A minibinder against biphenyl 2,3-dioxygenase

Target, a Chloroflexota biphenyl 2,3-dioxygenase or possibly one domain of it: MTEFVKVARVADIPPGERKFHDFDYETVMILNVDGEFYCIADLCSHDDGPLEDGPLDGYSIACPRHGACFDIRTGVVLALPATAPIPTYEIKVEDGDIYIENLDA

Starting binder, 80 residues: SRDEKRRNRFEKVLEKFKEDRKKRPGDPKFWLKLLEFLLRIKNIINNPKFSEKEKEFFRELYEEFKKLAEEAKKDVEAAQ

A model of the two together, with the target as the first chain:
Amino acid sequence: MTEFVKVARVADIPPGERKFHDFDYETVMILNVDGEFYCIADLCSHDDGPLEDGPLDGYSIACPRHGACFDIRTGVVLALPATAPIPTYEIKVEDGDIYIENLDA
Amino acid sequence: SRDEKRRNRFEKVLEKFKEDRKKRPGDPKFWLKLLEFLLRIKNIINNPKFSEKEKEFFRELYEEFKKLAEEAKKDVEAAQ
């Protein structure tokens, strides 16, 4: 059974913006793309560093250090030097609140 | 430094795993999370961009995580 945790209000993450949420073992990034929300690990699988403010072009987020790219919908690698996907997580919106999988449950 | 930040993060995670193992022995999610970190450490060790000094640190850290993963596996088996 998947538990969910409230991480933000929709108004807190305007289109084109992102917000971070810290769990015990990882940080996740919530992204608003044209009113649709996505949740990925804040992680480049190439060097295990954060993606942070890496540029987003469509659904492709770029690691700011060496240019590895990932699809925010699936976590799939879109550009070297990364070779392994990154996790993506379930997200839902109810009554203006954003919920994601509770990774500490 | 970026290297120091990475090392500190993994060390904090290691200590958190030790604490969580005491609280929730035999939780399979805990063991699976340890396996994820072992893969991430292996990827660092195999990445040519890191110095040999940095890789040596992570080889030692790999052994620490591996020990925890073995202990967590035994906890899961004992709880079954």
């Amino acid at each position: 059974m998947t538990e969910f945790v409230k991480v933000a209000r929709v108004a807190d993450i305007p289109p084109g913006e992102r917000k971070f949420h810290d769990f015990d073992y990882e940080t996740v990034m919530i992204l608003n793309v044209d009113g649709e929300f996505y949740c990925i690990a804040d992680l480049c699988s190439h060097d295990d560093g954060p993606l942070e403010d890496g540029p987003l072009d469509g659904y492709s987020i770029a690691c700011p250090r060496h240019g590895a790219c990932f699809d925010i919908r699936t976590g799939v690698v879109l550009a070297l030097p990364a070779t392994a996907p990154i996790p993506t997580y379930e997200i839902k919106v109810e009554d203006g609140d954003i919920y994601i999988e509770n990774l500490d449950a | 430094s970026r290297d120091e930040k990475r090392r500190n993060r993994f060390e904090k995670v290691l200590e958190k795993f030790k604490e969580d193992r005491k609280k929730r022995p035999g939780d399979p999610k805990f063991w699976l999370k340890l396996l994820e970190f072992l893969l991430r450490i292996k990827n660092i060790i195999n990445n040519p961009k890191f110095s040999e000094k940095e890789k040596e640190f992570f080889r030692e850290l790999y052994e620490e995580f591996k020990k925890l993963a073995e202990e967590a596996k035994k906890d899961v088996e004992a709880a079954q």

The target site consists mostly of loops and is strongly acidic. One stretch presents Tyr25 among Asp22, Asp24 and Glu26. Another carries Asp42, His46, Asp47, Asp48, Pro50, Glu52 and Asp53, and a third contributes Pro64, Arg65 and His66.

All structures and changes in binding here are computed predictions, not measurements. Each trial is compared with the parent sequence, the best design so far. The first parent is the starting binder, which cannot be placed reliably on the target.

1. Phe37→Glu, in helix 2, makes predicted affinity fall. Neither version has a dependable binding mode, so contacts cannot explain the result. The parent sequence keeps Phe37.

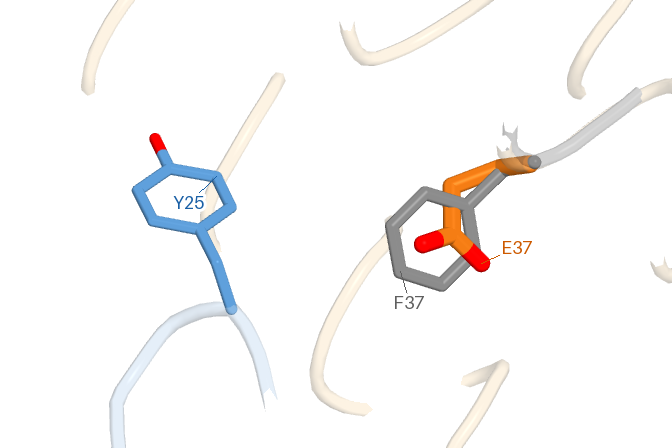
Phe37→Glu near target Tyr25, with the old binder laid onto the new pose; close-ups show the old side chain in gray, the new in orange and target residues in blue. Dashes in these pictures mark polar contacts in a single prediction; a bond that most other predictions lack is treated as absent in the text.

2. With Phe17→Leu, in helix 1, predicted affinity rises sharply. The binder now takes a defined position, with Leu17 against target Tyr25. The smaller, still hydrophobic side chain probably fits this ring better than phenylalanine does. The variant becomes the parent sequence.

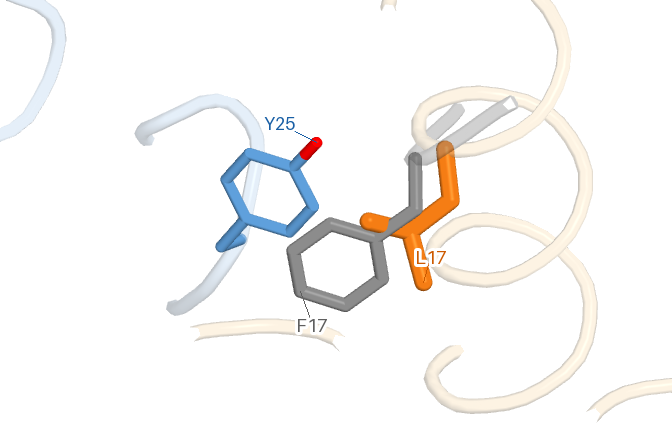
Phe17→Leu beside target Tyr25.

3. Phe37→His brings a large fall in predicted affinity and is discarded. Phenylalanine rests against target Tyr25, whereas the smaller, more polar histidine only grazes it, suggesting a loss of hydrophobic packing. Binder Arg2 also shifts, giving up salt bridges to target Glu52 and Asp53 and pairing with Asp47.

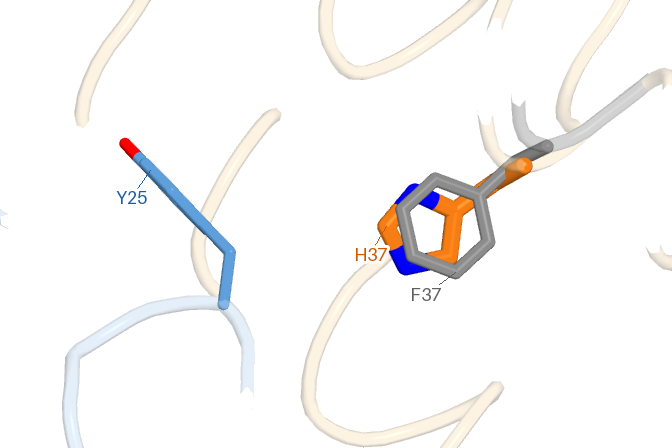
Phe37→His beside target Tyr25.

4. Predicted affinity falls with Phe50→Tyr, in a binder loop. The ring still lies against target Asp47 and the residue gains a hydrogen bond to its backbone, but binder Asn47 and Lys49 lose contacts with target His46. Accommodating the hydroxyl may displace the loop. The parent sequence stands.

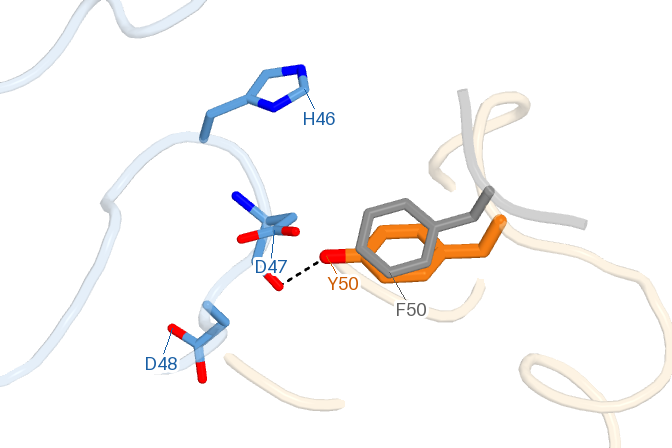
Phe50→Tyr with target His46, Asp47 and Asp48.

5. After Asp3→Leu, in helix 1, predicted affinity falls steeply. Aspartate forms a salt bridge with target Arg65, a positive charge in an otherwise acidic site. Leucine cannot do this, which may be why the variant has no reliable placement. Asp3 stays.

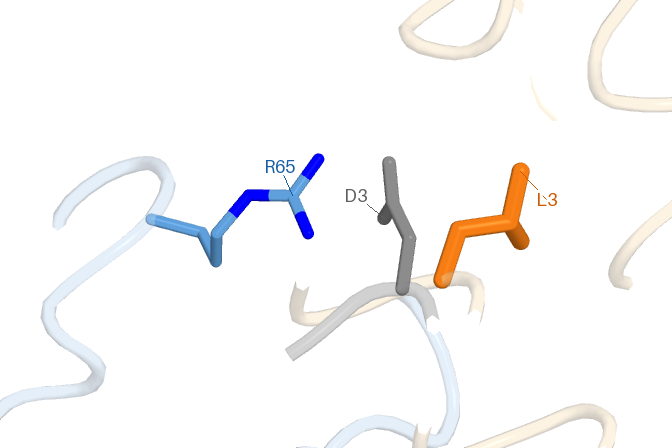
Asp3→Leu near target Arg65, with the variant laid onto the earlier design's pose.

6. Lys5→His + Phe10→Asn + Arg40→His causes a large fall in predicted affinity. In the parent sequence, Lys5 pairs with target Glu52, while Phe10 in helix 1 and Arg40 in helix 2 both press on target Asp48, the arginine adding a salt bridge. The variant has no dependable pose and is dropped. Lost charge and packing are plausible causes, but no single mutation can be blamed.

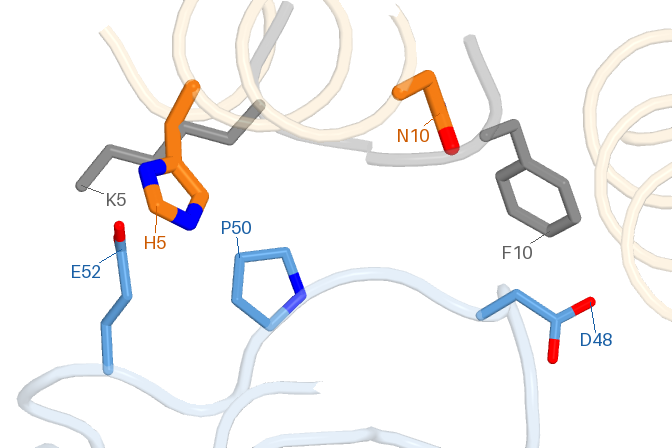
Lys5→His + Phe10→Asn with target Asp48, Pro50 and Glu52.

7. Arg2→Tyr, at the start of helix 1, makes predicted affinity rise and is carried forward. Tyrosine keeps the packing against target Pro50, Pro64 and Arg65 but gives up the salt bridges to Glu52 and Asp53. An aromatic ring may suit these prolines better, and it puts no positive charge beside Arg65. Elsewhere, binder Phe37 loosens from target Tyr25, and binder Asp20 comes close to target Asp24.

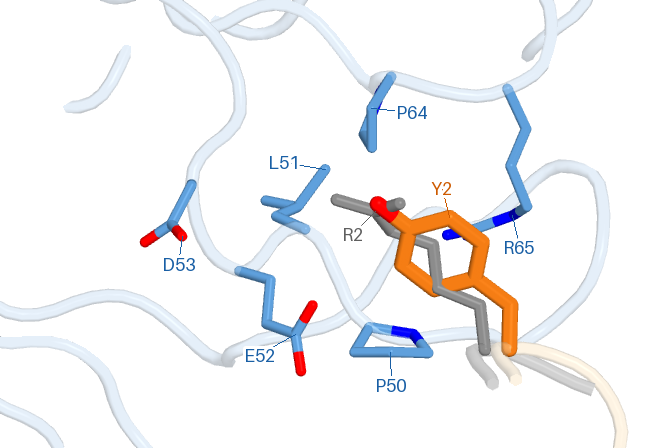
Arg2→Tyr with target Pro50, Glu52, Asp53, Pro64 and Arg65.

8. With Lys12→Arg + Asp20→Asn + Phe30→Ile, predicted affinity rises, and all three enter the parent sequence. In helix 1, Arg12 hydrogen-bonds to the backbone of target Phe23 and Asp24, where lysine has no lasting contact. Asn20 keeps a hydrogen bond to target Tyr25 and replaces the like-charge encounter with Asp24 by another. Position 30, in helix 2, only brushes Tyr25 either way. Relief of repulsion is a plausible explanation, though not isolated here.

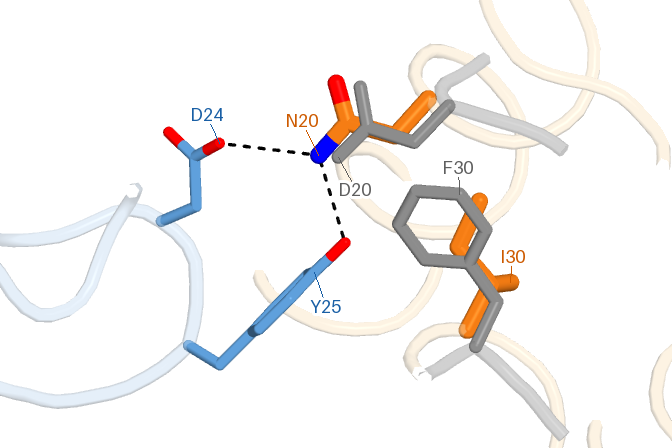
Asp20→Asn + Phe30→Ile with target Asp24 and Tyr25.

9. Predicted affinity falls sharply with Arg6→Tyr + Arg9→His + Asn47→Ser. The helix 1 mutations remove salt bridges to target Asp47 and Asp42, respectively, and Ser47 in the loop loses the hydrogen bond to the backbone of target His46. Tyr6 and His9 both touch target Pro50, but such packing apparently cannot replace the combined polar losses. The set is rejected.

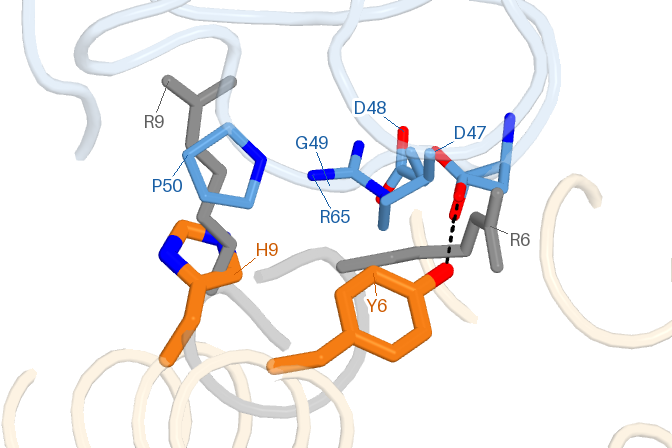
Arg6→Tyr + Arg9→His with target Asp47, Asp48, Gly49, Pro50 and Arg65, the old binder laid onto the new pose.

10. Leu17→His produces a steep fall in predicted affinity, so leucine stays. Histidine still meets target Tyr25, but other contacts rearrange, and binder Arg6 and Phe10 lose their packing against target Asp48. Taken with trial 2, this suggests that position 17 prefers an aliphatic side chain to a flat ring.

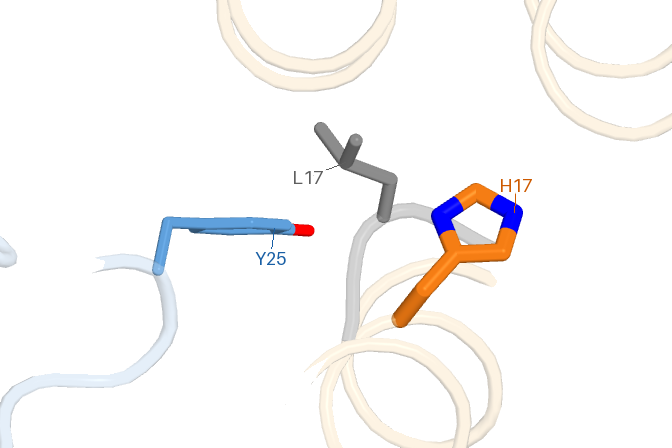
Leu17→His beside target Tyr25.

11. Under Lys5→Tyr, in helix 1, predicted affinity falls. Lysine lies along target Glu52 and forms a salt bridge with it, while tyrosine finds no stable partner. A flexible cation seems better suited to this carboxylate, in keeping with trial 6. Lys5 is retained.

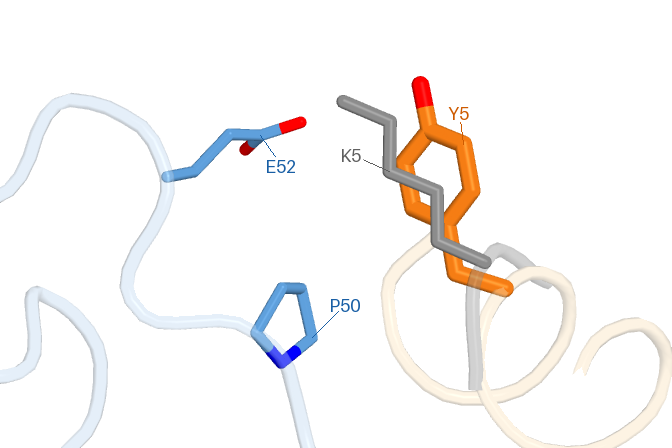
Lys5→Tyr with target Pro50 and Glu52.

12. Lys74→Glu, in helix 3, leaves predicted affinity about the same. Neither residue makes steady contact with the target, which probably explains why even a charge reversal is tolerated. The parent sequence is unchanged.

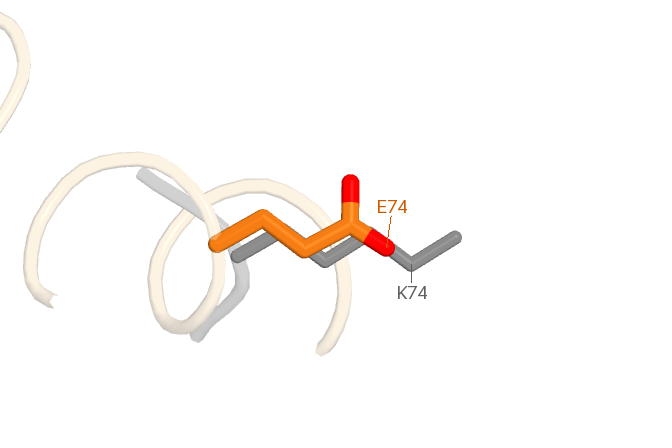
Lys74→Glu, with no target residue close enough to draw.

13. With Arg12→Lys, predicted affinity holds roughly level, and Arg12 stays. Lysine loses the backbone hydrogen bonds to target Phe23 and Asp24 and merely skims Asp22. Those bonds therefore seem dispensable, and the gain in trial 8 more likely comes from Asn20, Ile30 or both.

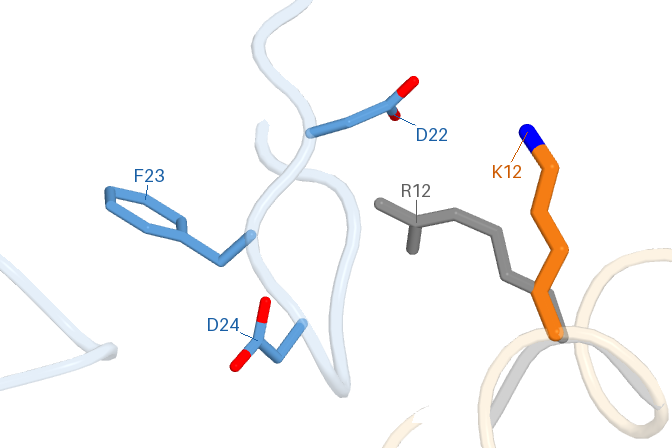
Arg12→Lys with target Asp22, Phe23 and Asp24.

14. Arg9→Asn + Arg40→Trp + Asn47→Leu makes predicted affinity fall heavily and is not kept. The parent's arginines pair with target Asp42 and Asp48, and its Asn47 bonds to the backbone of target His46. The variant cannot be positioned reliably. As in trials 6 and 9, lost positive charge is a likely contributor, but the individual effects are unresolved.

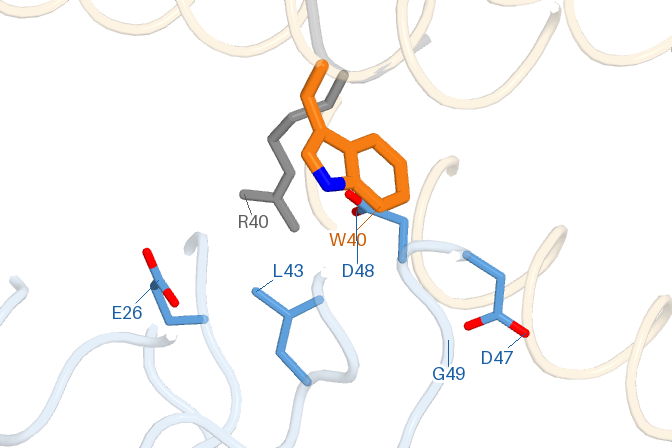
Arg40→Trp with target Glu26, Leu43, Asp47, Asp48 and Gly49, the variant laid onto the earlier design's pose.

15. Predicted affinity rises with Phe50→Val, which joins the parent sequence. Valine hardly reaches target Asp47, against which phenylalanine packs. However, binder Tyr2 gains packing with target Glu52 and a hydrogen bond to Asp53, and binder Arg6 no longer sits near the like charge of target Arg65. Since the larger tyrosine does worse at position 50, less bulk may let the binder seat better.

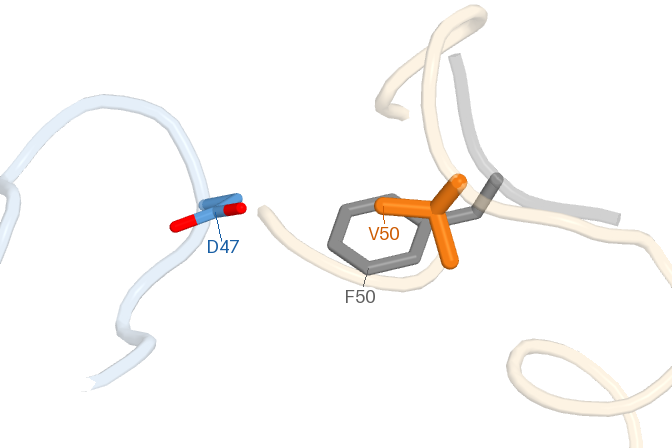
Phe50→Val beside target Asp47.

16. Phe37→Lys leads to a large fall in predicted affinity and is rejected. Phenylalanine by now only grazes target Tyr25, whereas lysine bonds to its backbone and forms a salt bridge with Glu26. Binder Asn47 loses a hydrogen bond to target His46, but the contacts do not readily explain so large a fall. With glutamate and histidine also worse, Phe37 may provide hydrophobic support for the binder's own helices.

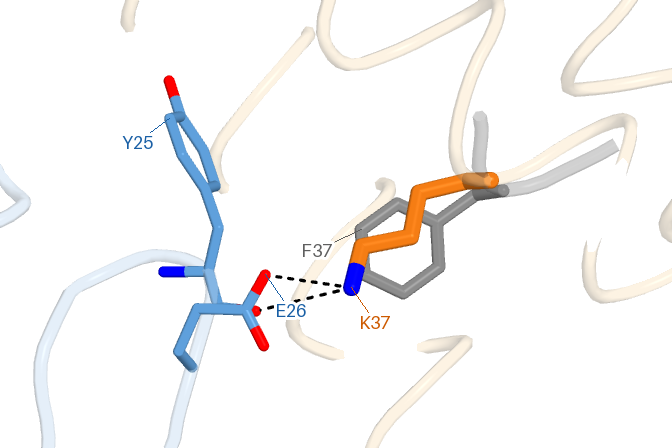
Phe37→Lys with target Tyr25 and Glu26.

The best design comes from trial 15 and carries Arg2→Tyr + Lys12→Arg + Phe17→Leu + Asp20→Asn + Phe30→Ile + Phe50→Val. Its predicted affinity is far above that of the start, and its interface is modelled with confidence.

Final binder: SYDEKRRNRFERVLEKLKENRKKRPGDPKIWLKLLEFLLRIKNIINNPKVSEKEKEFFRELYEEFKKLAEEAKKDVEAAQ

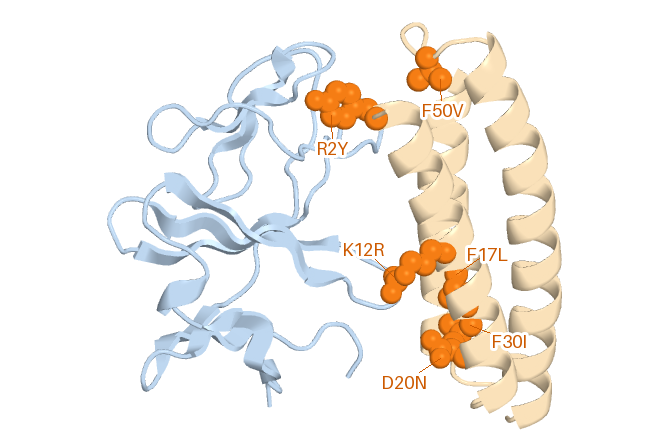
The whole final complex, with the target in pale blue, the binder in pale orange and side chains that differ from the start as orange spheres.

Against this target, the predictions favor long, positive side chains facing the acidic loops: binder Lys5 with target Glu52, Arg6 with Asp47, Arg9 with Asp42, Lys16 with Asp24, and Arg40 with Glu26 and Asp48. Of these, only Lys5 is tested alone. Binder Phe10 and Ile44 add packing at target Asp48, and binder Asn47 and Lys49 hold target His46. Around target Tyr25, the preferred binder has aliphatic Leu17, hydrophobic Phe37 nearby and probably a neutral hydrogen-bonding residue at 20. Tyrosine is favored at 2, by target Pro64 and Arg65, as are aspartate over leucine at 3 and a small side chain at 50.

The predictions argue against stripping positive charge from the interface, placing rings at binder positions 17 or 50, and making position 37 polar or charged, even when that adds a salt bridge.